Student: The target is an NlpC/P60 domain-containing protein from Methylobacteriaceae: MIKTDGLLGLEFEHGVNDCYSLMRRFYAMNFGIDVPDLARPDSWWDKDAHGKSLNLYLDHYAWAGFGLVHGRPQDWLPGDVILMAIRSEVANHGAILLPRGQILHHFLGALSQIEPYSRPLWRDTTVAVLRHPQVDGTKFLQETEIDAMELVPQRIRDMIEDARQGTLDV

The starting design is a 76-residue minibinder: MKLKKGEAEFSFDDENIRYKIYYEYEPGEEGNIIEAIVLVSVVDDDGNIDHRRYKIRVSKELFEAMLEVFEEVSNE

A model of the two together, with the target as the first chain:
Amino acid sequence: MIKTDGLLGLEFEHGVNDCYSLMRRFYAMNFGIDVPDLARPDSWWDKDAHGKSLNLYLDHYAWAGFGLVHGRPQDWLPGDVILMAIRSEVANHGAILLPRGQILHHFLGALSQIEPYSRPLWRDTTVAVLRHPQVDGTKFLQETEIDAMELVPQRIRDMIEDARQGTLDV
Amino acid sequence: MKLKKGEAEFSFDDENIRYKIYYEYEPGEEGNIIEAIVLVSVVDDDGNIDHRRYKIRVSKELFEAMLEVFEEVSNE
């Protein structure tokens, strides 16, 4: 069961109560994983005097213990961290995927909250997804016993029935 | 029939559906019933992501037919 007690309604504060600190608290609370803290200047994603932005999240995810998830949203699992580039050339925001397509995150200037990932602002700015190798997100999905034939669409069900009858031919 | 143990993954491209199936059984154990865990991931047209975890109990014959069809469809 995913726990969020004490993680919601927090005031944003650079380097203290931000998307990264929220992720660290979540991982400690839910998985017993101590994700290392990342030193980060205020607004580190903005261009500096030389026109350069720090790419902290994508340069350092492996140091923090994460790997990349390749593939489509169907491959994502609860506990994955969705990285976004919001009005930024580099990833500057991260959200934790929860069951039923929700995200837990702490967006700049907002209270920490849970909301749907499906909102265009989050979907259209996603640049990467991370997974911690010690986390098995499938363990947070409630298991339901079901008849195998109810699992699939009617079209697939019909094909399976045809294949069973056709085993006499093959 | 020898022990069959493994995992399989199938995607139905047009339905944005992915199945990941974990299965295991021992030869000579228990009649012909397979217990399998099936993870189903669906992304709808509005971008909503839904993850489902199922347990199925199915005859070996039916299970093999299912895998055969899933492999055929996911090559589309």

Where do they meet?

Tutor: The binder's fourth strand pairs with the backbone of target Thr144 and Ile146, while its helix lies against target Ile156, Met159 and Ile160. Its sheet also reaches the target's Arg72 to Trp76 stretch. All structures and outcomes here are model predictions, so experiments might show something different.

Student: Imagine a mutant differing from the start only by Leu39Asn and Ser41Thr. How does its affinity compare?

Tutor: Predicted affinity is higher, making it the running best. On the binder's third strand, Asn39 touches target Thr138 as leucine does. Thr41 stays against target Gln74 but loses serine's hydrogen bond to that backbone. Binder His51 gains contact with target Leu77 and Leu97. Threonine's preference for strands may help, though neither mutation is tested alone.

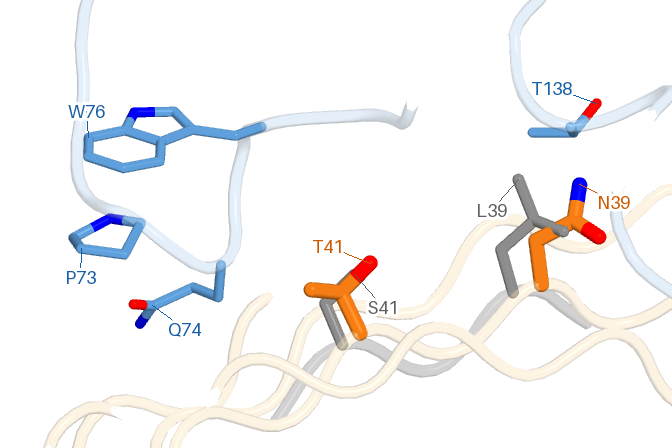
Ser41Thr and Leu39Asn near target Gln74 and Thr138, with old side chains gray, new ones orange and target residues blue. In every panel, a dashed line is a polar contact in that particular model; the description keeps to bonds found in a majority of the models.

Student: Will Asp13Glu and Ile56Tyr let the binder engage more strongly?

Tutor: No, less strongly in the prediction, so both are dropped. Binder position 13 keeps its salt bridge to target Arg72. On the fourth strand, Tyr56 retains isoleucine's contacts with target Ile146 and Ala148 and adds Leu151. The contacts don't explain the decline, though the ring may fit awkwardly.

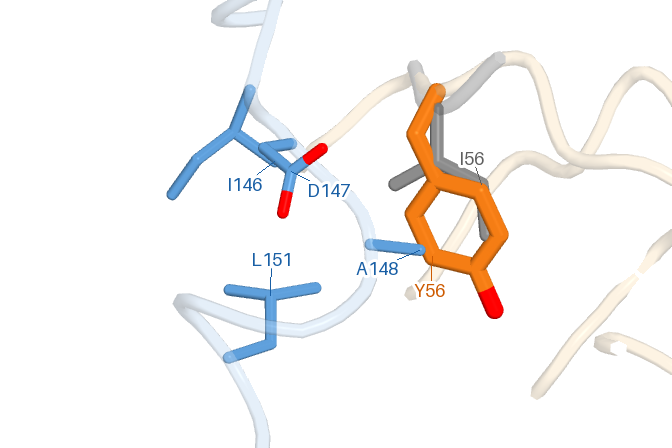
Ile56Tyr beside target Ile146, Ala148 and Leu151.

Student: What happens to binding with Phe12Tyr and Ile49Thr?

Tutor: It is predicted to fall sharply, and the running best stands. On the fourth strand, Ile49 rests against target Pro73, Trp76 and Tyr117 and shares a backbone hydrogen bond with Gly101. Threonine keeps only Pro73, hydrogen-bonding to its backbone. On the first strand, the ring at 12 shifts from target Ile156 to Pro153. Lost hydrophobic contact at either position could be responsible.

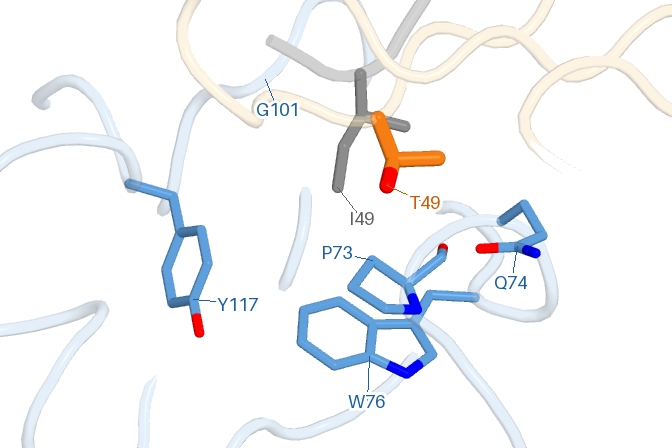
Ile49Thr among target Pro73, Trp76, Gly101 and Tyr117.

Student: How does a mutant with Asp50Glu and Ala65Ile compare with the running best?

Tutor: Its computed affinity is higher, and both mutations carry forward. On the helix, Ile65 keeps alanine's contact with target Arg164 and also reaches Ala163. On the fourth strand, Asp50 grazes target Arg100, whereas Glu50 has no lasting partner. A salt bridge also appears between binder Glu76 and target Arg155. Either mutation could account for the gain.

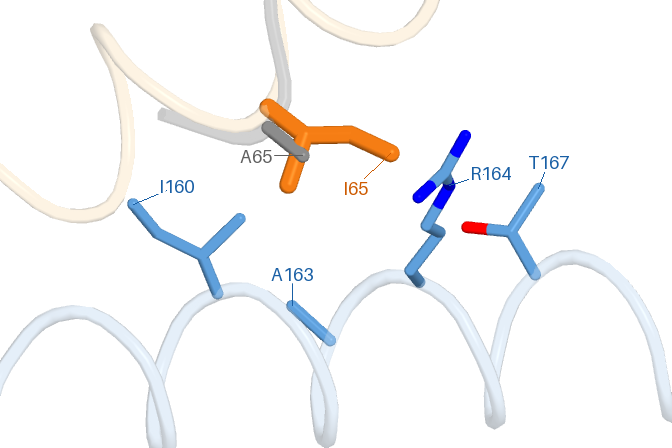
Ala65Ile near target Ile160, Ala163 and Arg164.

Student: Will Tyr22Arg and Val58Pro strengthen binding?

Tutor: No, modelled binding is far weaker, so neither stays. Position 22, on the binder's second strand, has no persistent target contact either way. Val58 touches target Ala148, and proline loses that contact. Proline also lacks a backbone amide hydrogen, so it may distort the fourth strand.

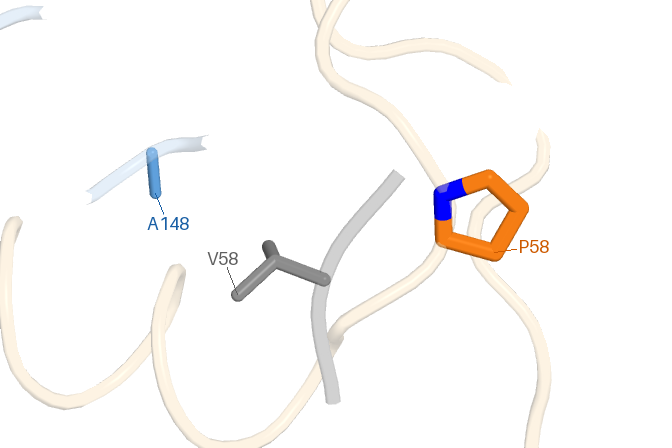
Val58Pro beside target Ala148.

Student: What happens in the Tyr23Phe and Phe70Leu mutant?

Tutor: Predicted binding goes up, and this becomes the running best. On the second strand, Phe23 meets target Leu151, where tyrosine has no steady contact. On the helix, Leu70 only brushes target Val152 and Ile156, which phenylalanine contacts more fully. Binder Asp14 gains a salt bridge to target Arg155. Shedding a hydroxyl and some bulk may let the binder settle better around this nonpolar patch.

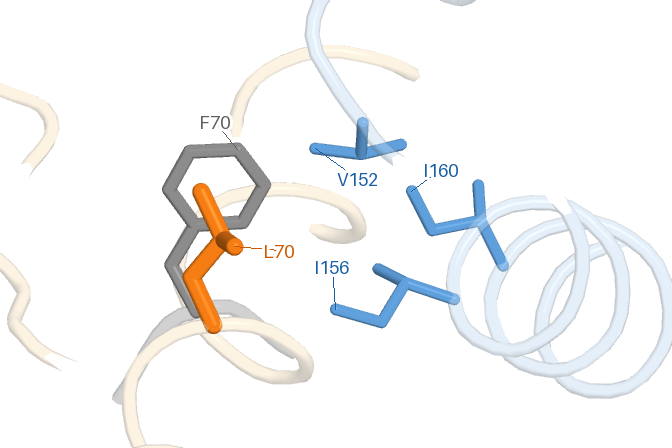
Phe70Leu near target Val152, Ile156 and Ile160.

Student: Suppose the only changes are Ile49Ser and Glu76Asp. How does affinity compare?

Tutor: It is predicted to be much lower, so both are discarded. Ser49 keeps the backbone bond to target Gly101 but loses Trp76 and Tyr117. The binder's terminal residue 76 has no stable contact in either form here. Both mutants with a small polar residue at 49 fare badly, suggesting that those target rings need a hydrophobic partner.

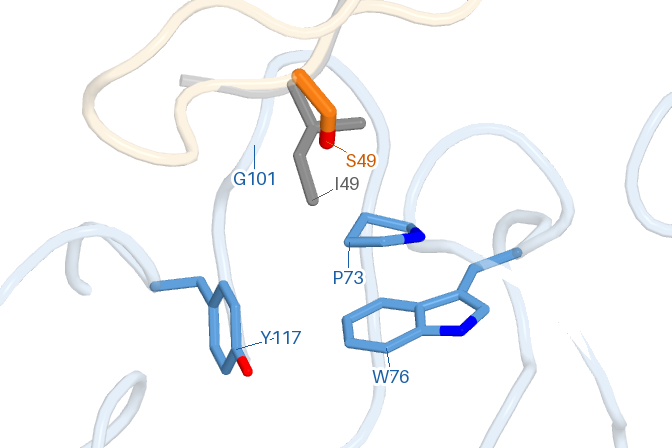
Ile49Ser beside target Trp76, Gly101 and Tyr117.

Student: Will Ser11Asp and Ser74Glu make the binder hold more tightly?

Tutor: No, expected binding is about the same, and the running best stays. Unlike serine, Asp11 on the first strand engages the target, through a salt bridge to Arg72 and a hydrogen bond to Gln74. It also approaches target Asp75, whose negative charge may cancel the benefit. Binder position 74, on the helix, finds no regular partner before or after.

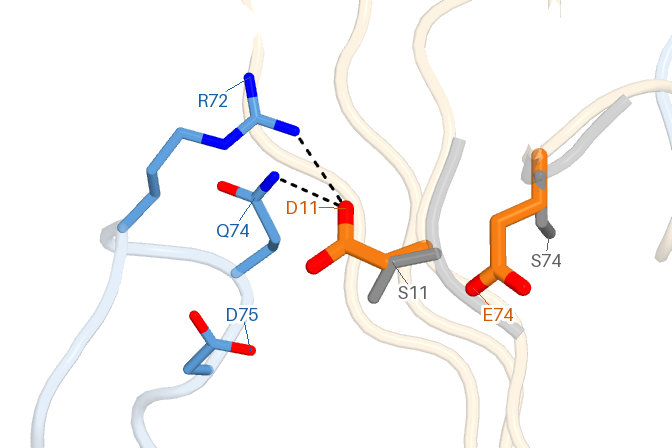
Ser11Asp and Ser74Glu, with target Arg72, Gln74 and Asp75.

Student: What happens when Ser11Asp comes with Glu72Lys?

Tutor: Predicted binding stays put, so neither is adopted. Asp11 again bonds to target Arg72 and Gln74, close to Asp75. On the helix, Lys72 skims target Met159 as glutamate does, and its added contacts with the target's tail are faint.

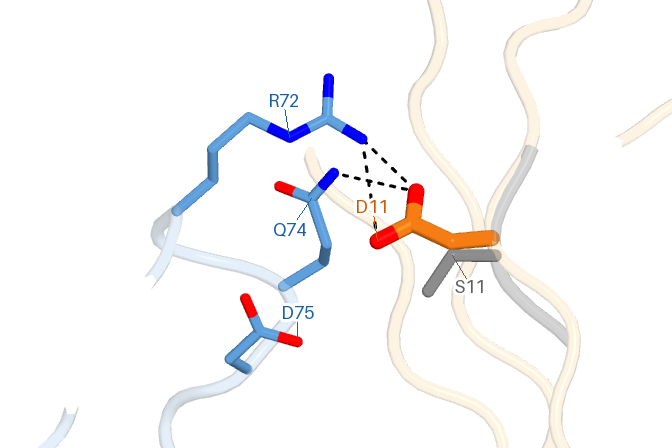
Ser11Asp near target Arg72, Gln74 and Asp75.

Student: Imagine pairing Tyr22Arg with Glu72Lys instead. How does that compare?

Tutor: Computed affinity is comparable, leaving the running best in place. Binder position 22 still has no settled contact, and 72 still only grazes target Met159. Since Arg22 is tolerated here, Val58Pro is the likelier cause of the earlier large loss.

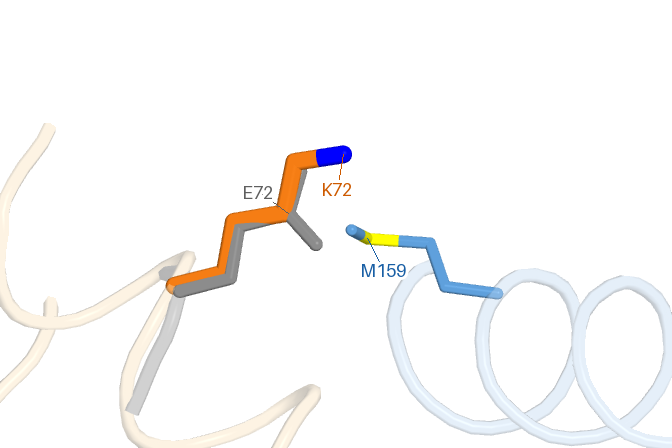
Glu72Lys beside target Met159.

Student: Will Arg18Leu and Ile37Tyr give stronger engagement?

Tutor: No, it is predicted to be about as strong, and neither is kept. On the second strand, Leu18 replaces a like-charge approach to target Arg72 with packing and still touches Gln74. On the third, Tyr37 meets target Glu143 more fully than isoleucine does. These contacts look helpful, so they don't explain the flat result.

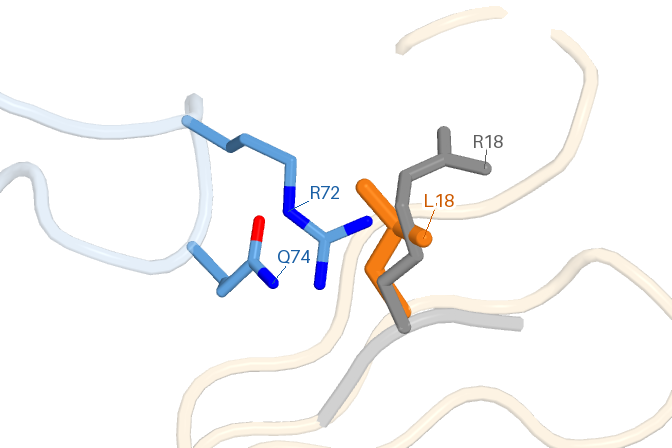
Arg18Leu near target Arg72 and Gln74.

Student: What happens with the reversions Asn39Leu and Ile65Ala?

Tutor: Modelled binding hardly moves, so the running best keeps Asn39 and Ile65. Either residue at 39 touches target Thr138, while Ala65 loosens contact with target Ile160 and Arg164. This hints that Ser41Thr and Asp50Glu matter more in their respective gains, although no mutant isolates them.

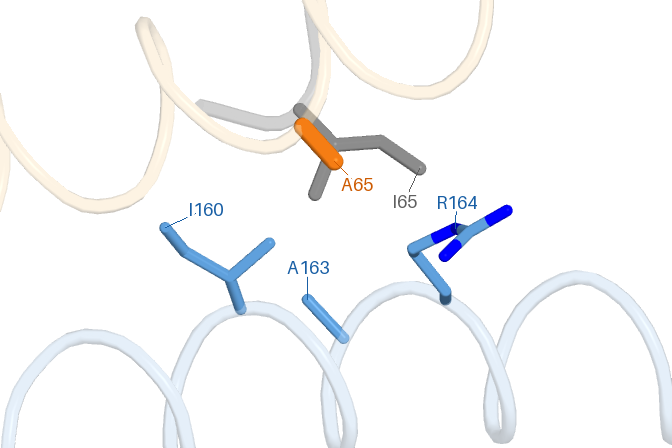
Ile65Ala near target Ile160, Ala163 and Arg164.

Student: Picture the running best with Asp46Tyr and Glu72Val. Where is its affinity?

Tutor: Roughly unchanged in the prediction, so neither carries forward. Binder loop residue 46 bonds to target Arg123 through its backbone, which tyrosine can do as well as aspartate. Val72 gives up only a faint contact with target Met159.

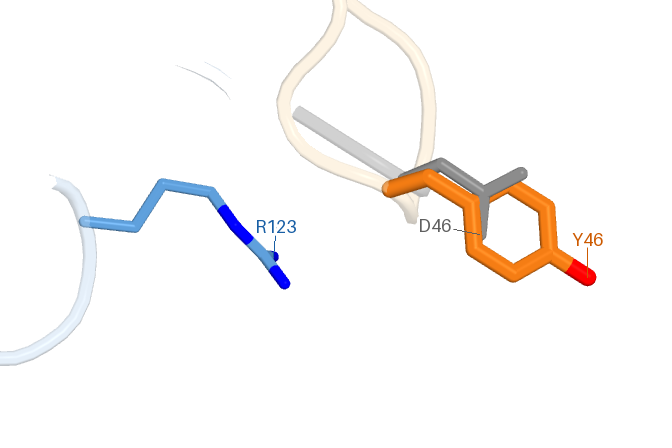
Asp46Tyr beside target Arg123.

Student: Will Ile21Leu and Ile65Ala tighten binding?

Tutor: No, predicted strength is similar, and the running best holds. On the second strand, either isomer at 21 lightly touches target Leu151 and Val152. Ala65 again loosens contact with target Ile160 and Arg164, so bulk there seems dispensable.

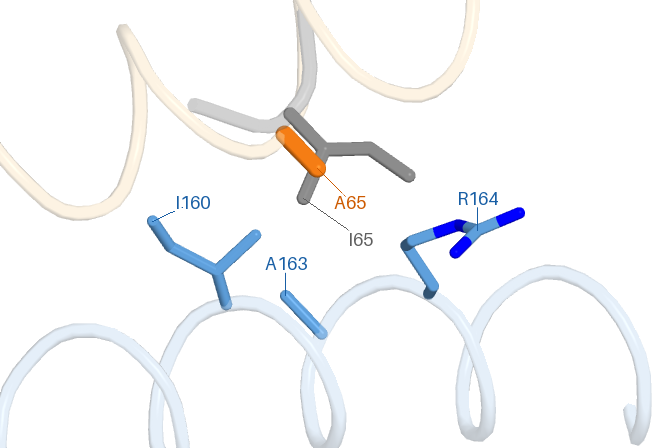
Ile65Ala with target Ile160, Ala163 and Arg164.

Student: What happens to binding with Tyr19Trp and Arg53Tyr?

Tutor: It is predicted to drop steeply, and both are rejected. On the fourth strand, Tyr53 keeps the backbone pairing with target Thr144 and still lies against Leu141 and Glu143, but loses arginine's salt bridge to Glu143 and hydrogen bond to Thr138. On the second strand, Trp19 trades target Pro153 for Leu151 and Val152. The lost polar bonds, the bulkier ring at 19, or both may be to blame.

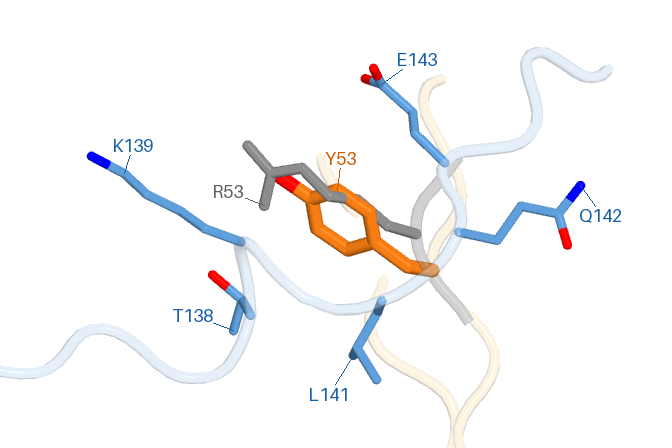
Arg53Tyr among target Thr138, Leu141 and Glu143.

Student: Which design comes out best overall?

Tutor: The one carrying Tyr23Phe, Leu39Asn, Ser41Thr, Asp50Glu, Ala65Ile and Phe70Leu. Its predicted binding is far better than the start's, and its interface is modelled with confidence.

Its sequence is: MKLKKGEAEFSFDDENIRYKIYFEYEPGEEGNIIEAIVNVTVVDDDGNIEHRRYKIRVSKELFEIMLEVLEEVSNE

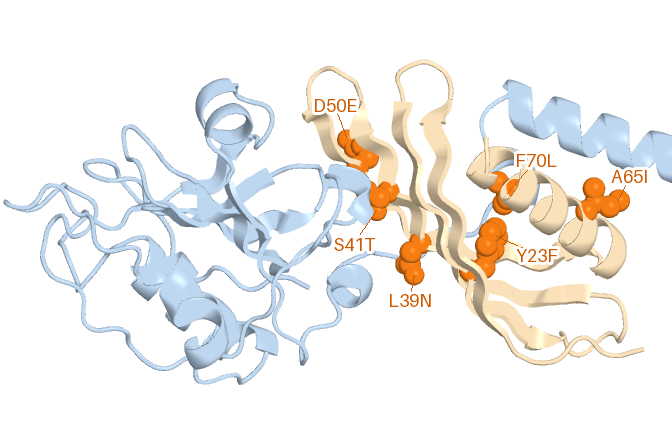
The whole final complex, with the target pale blue, the binder pale orange and side chains that differ from the start as orange spheres.

Student: So what does this target want from a binder?

Tutor: The predictions favor an intact fourth strand, with binder Arg53 and Lys55 pairing along the backbone of target Thr144 and Ile146. On that strand they favor a hydrophobic Ile49 against target Trp76 and Tyr117, probably a positive side chain at 53 for target Glu143, and compact, branched Ile56 and Val58 by target Ala148.

Nonpolar residues cover the neighboring surface: binder Phe23, Val38 and Tyr54 meet target Leu151, while binder Met66, Val69 and Val73 line the patch of target Ile156, Met159 and Ile160. Phe23 with Leu70 is favored as a pair, and Thr41 and Glu50 seem worth keeping.

The predictions argue against small polar residues at binder position 49 and proline at 58, and less certainly against tyrosine at 12, 53 or 56 or tryptophan at 19, since each comes with another mutation. Changing charges at peripheral binder positions such as 11, 18, 46 and 72 brings no clear predicted gain.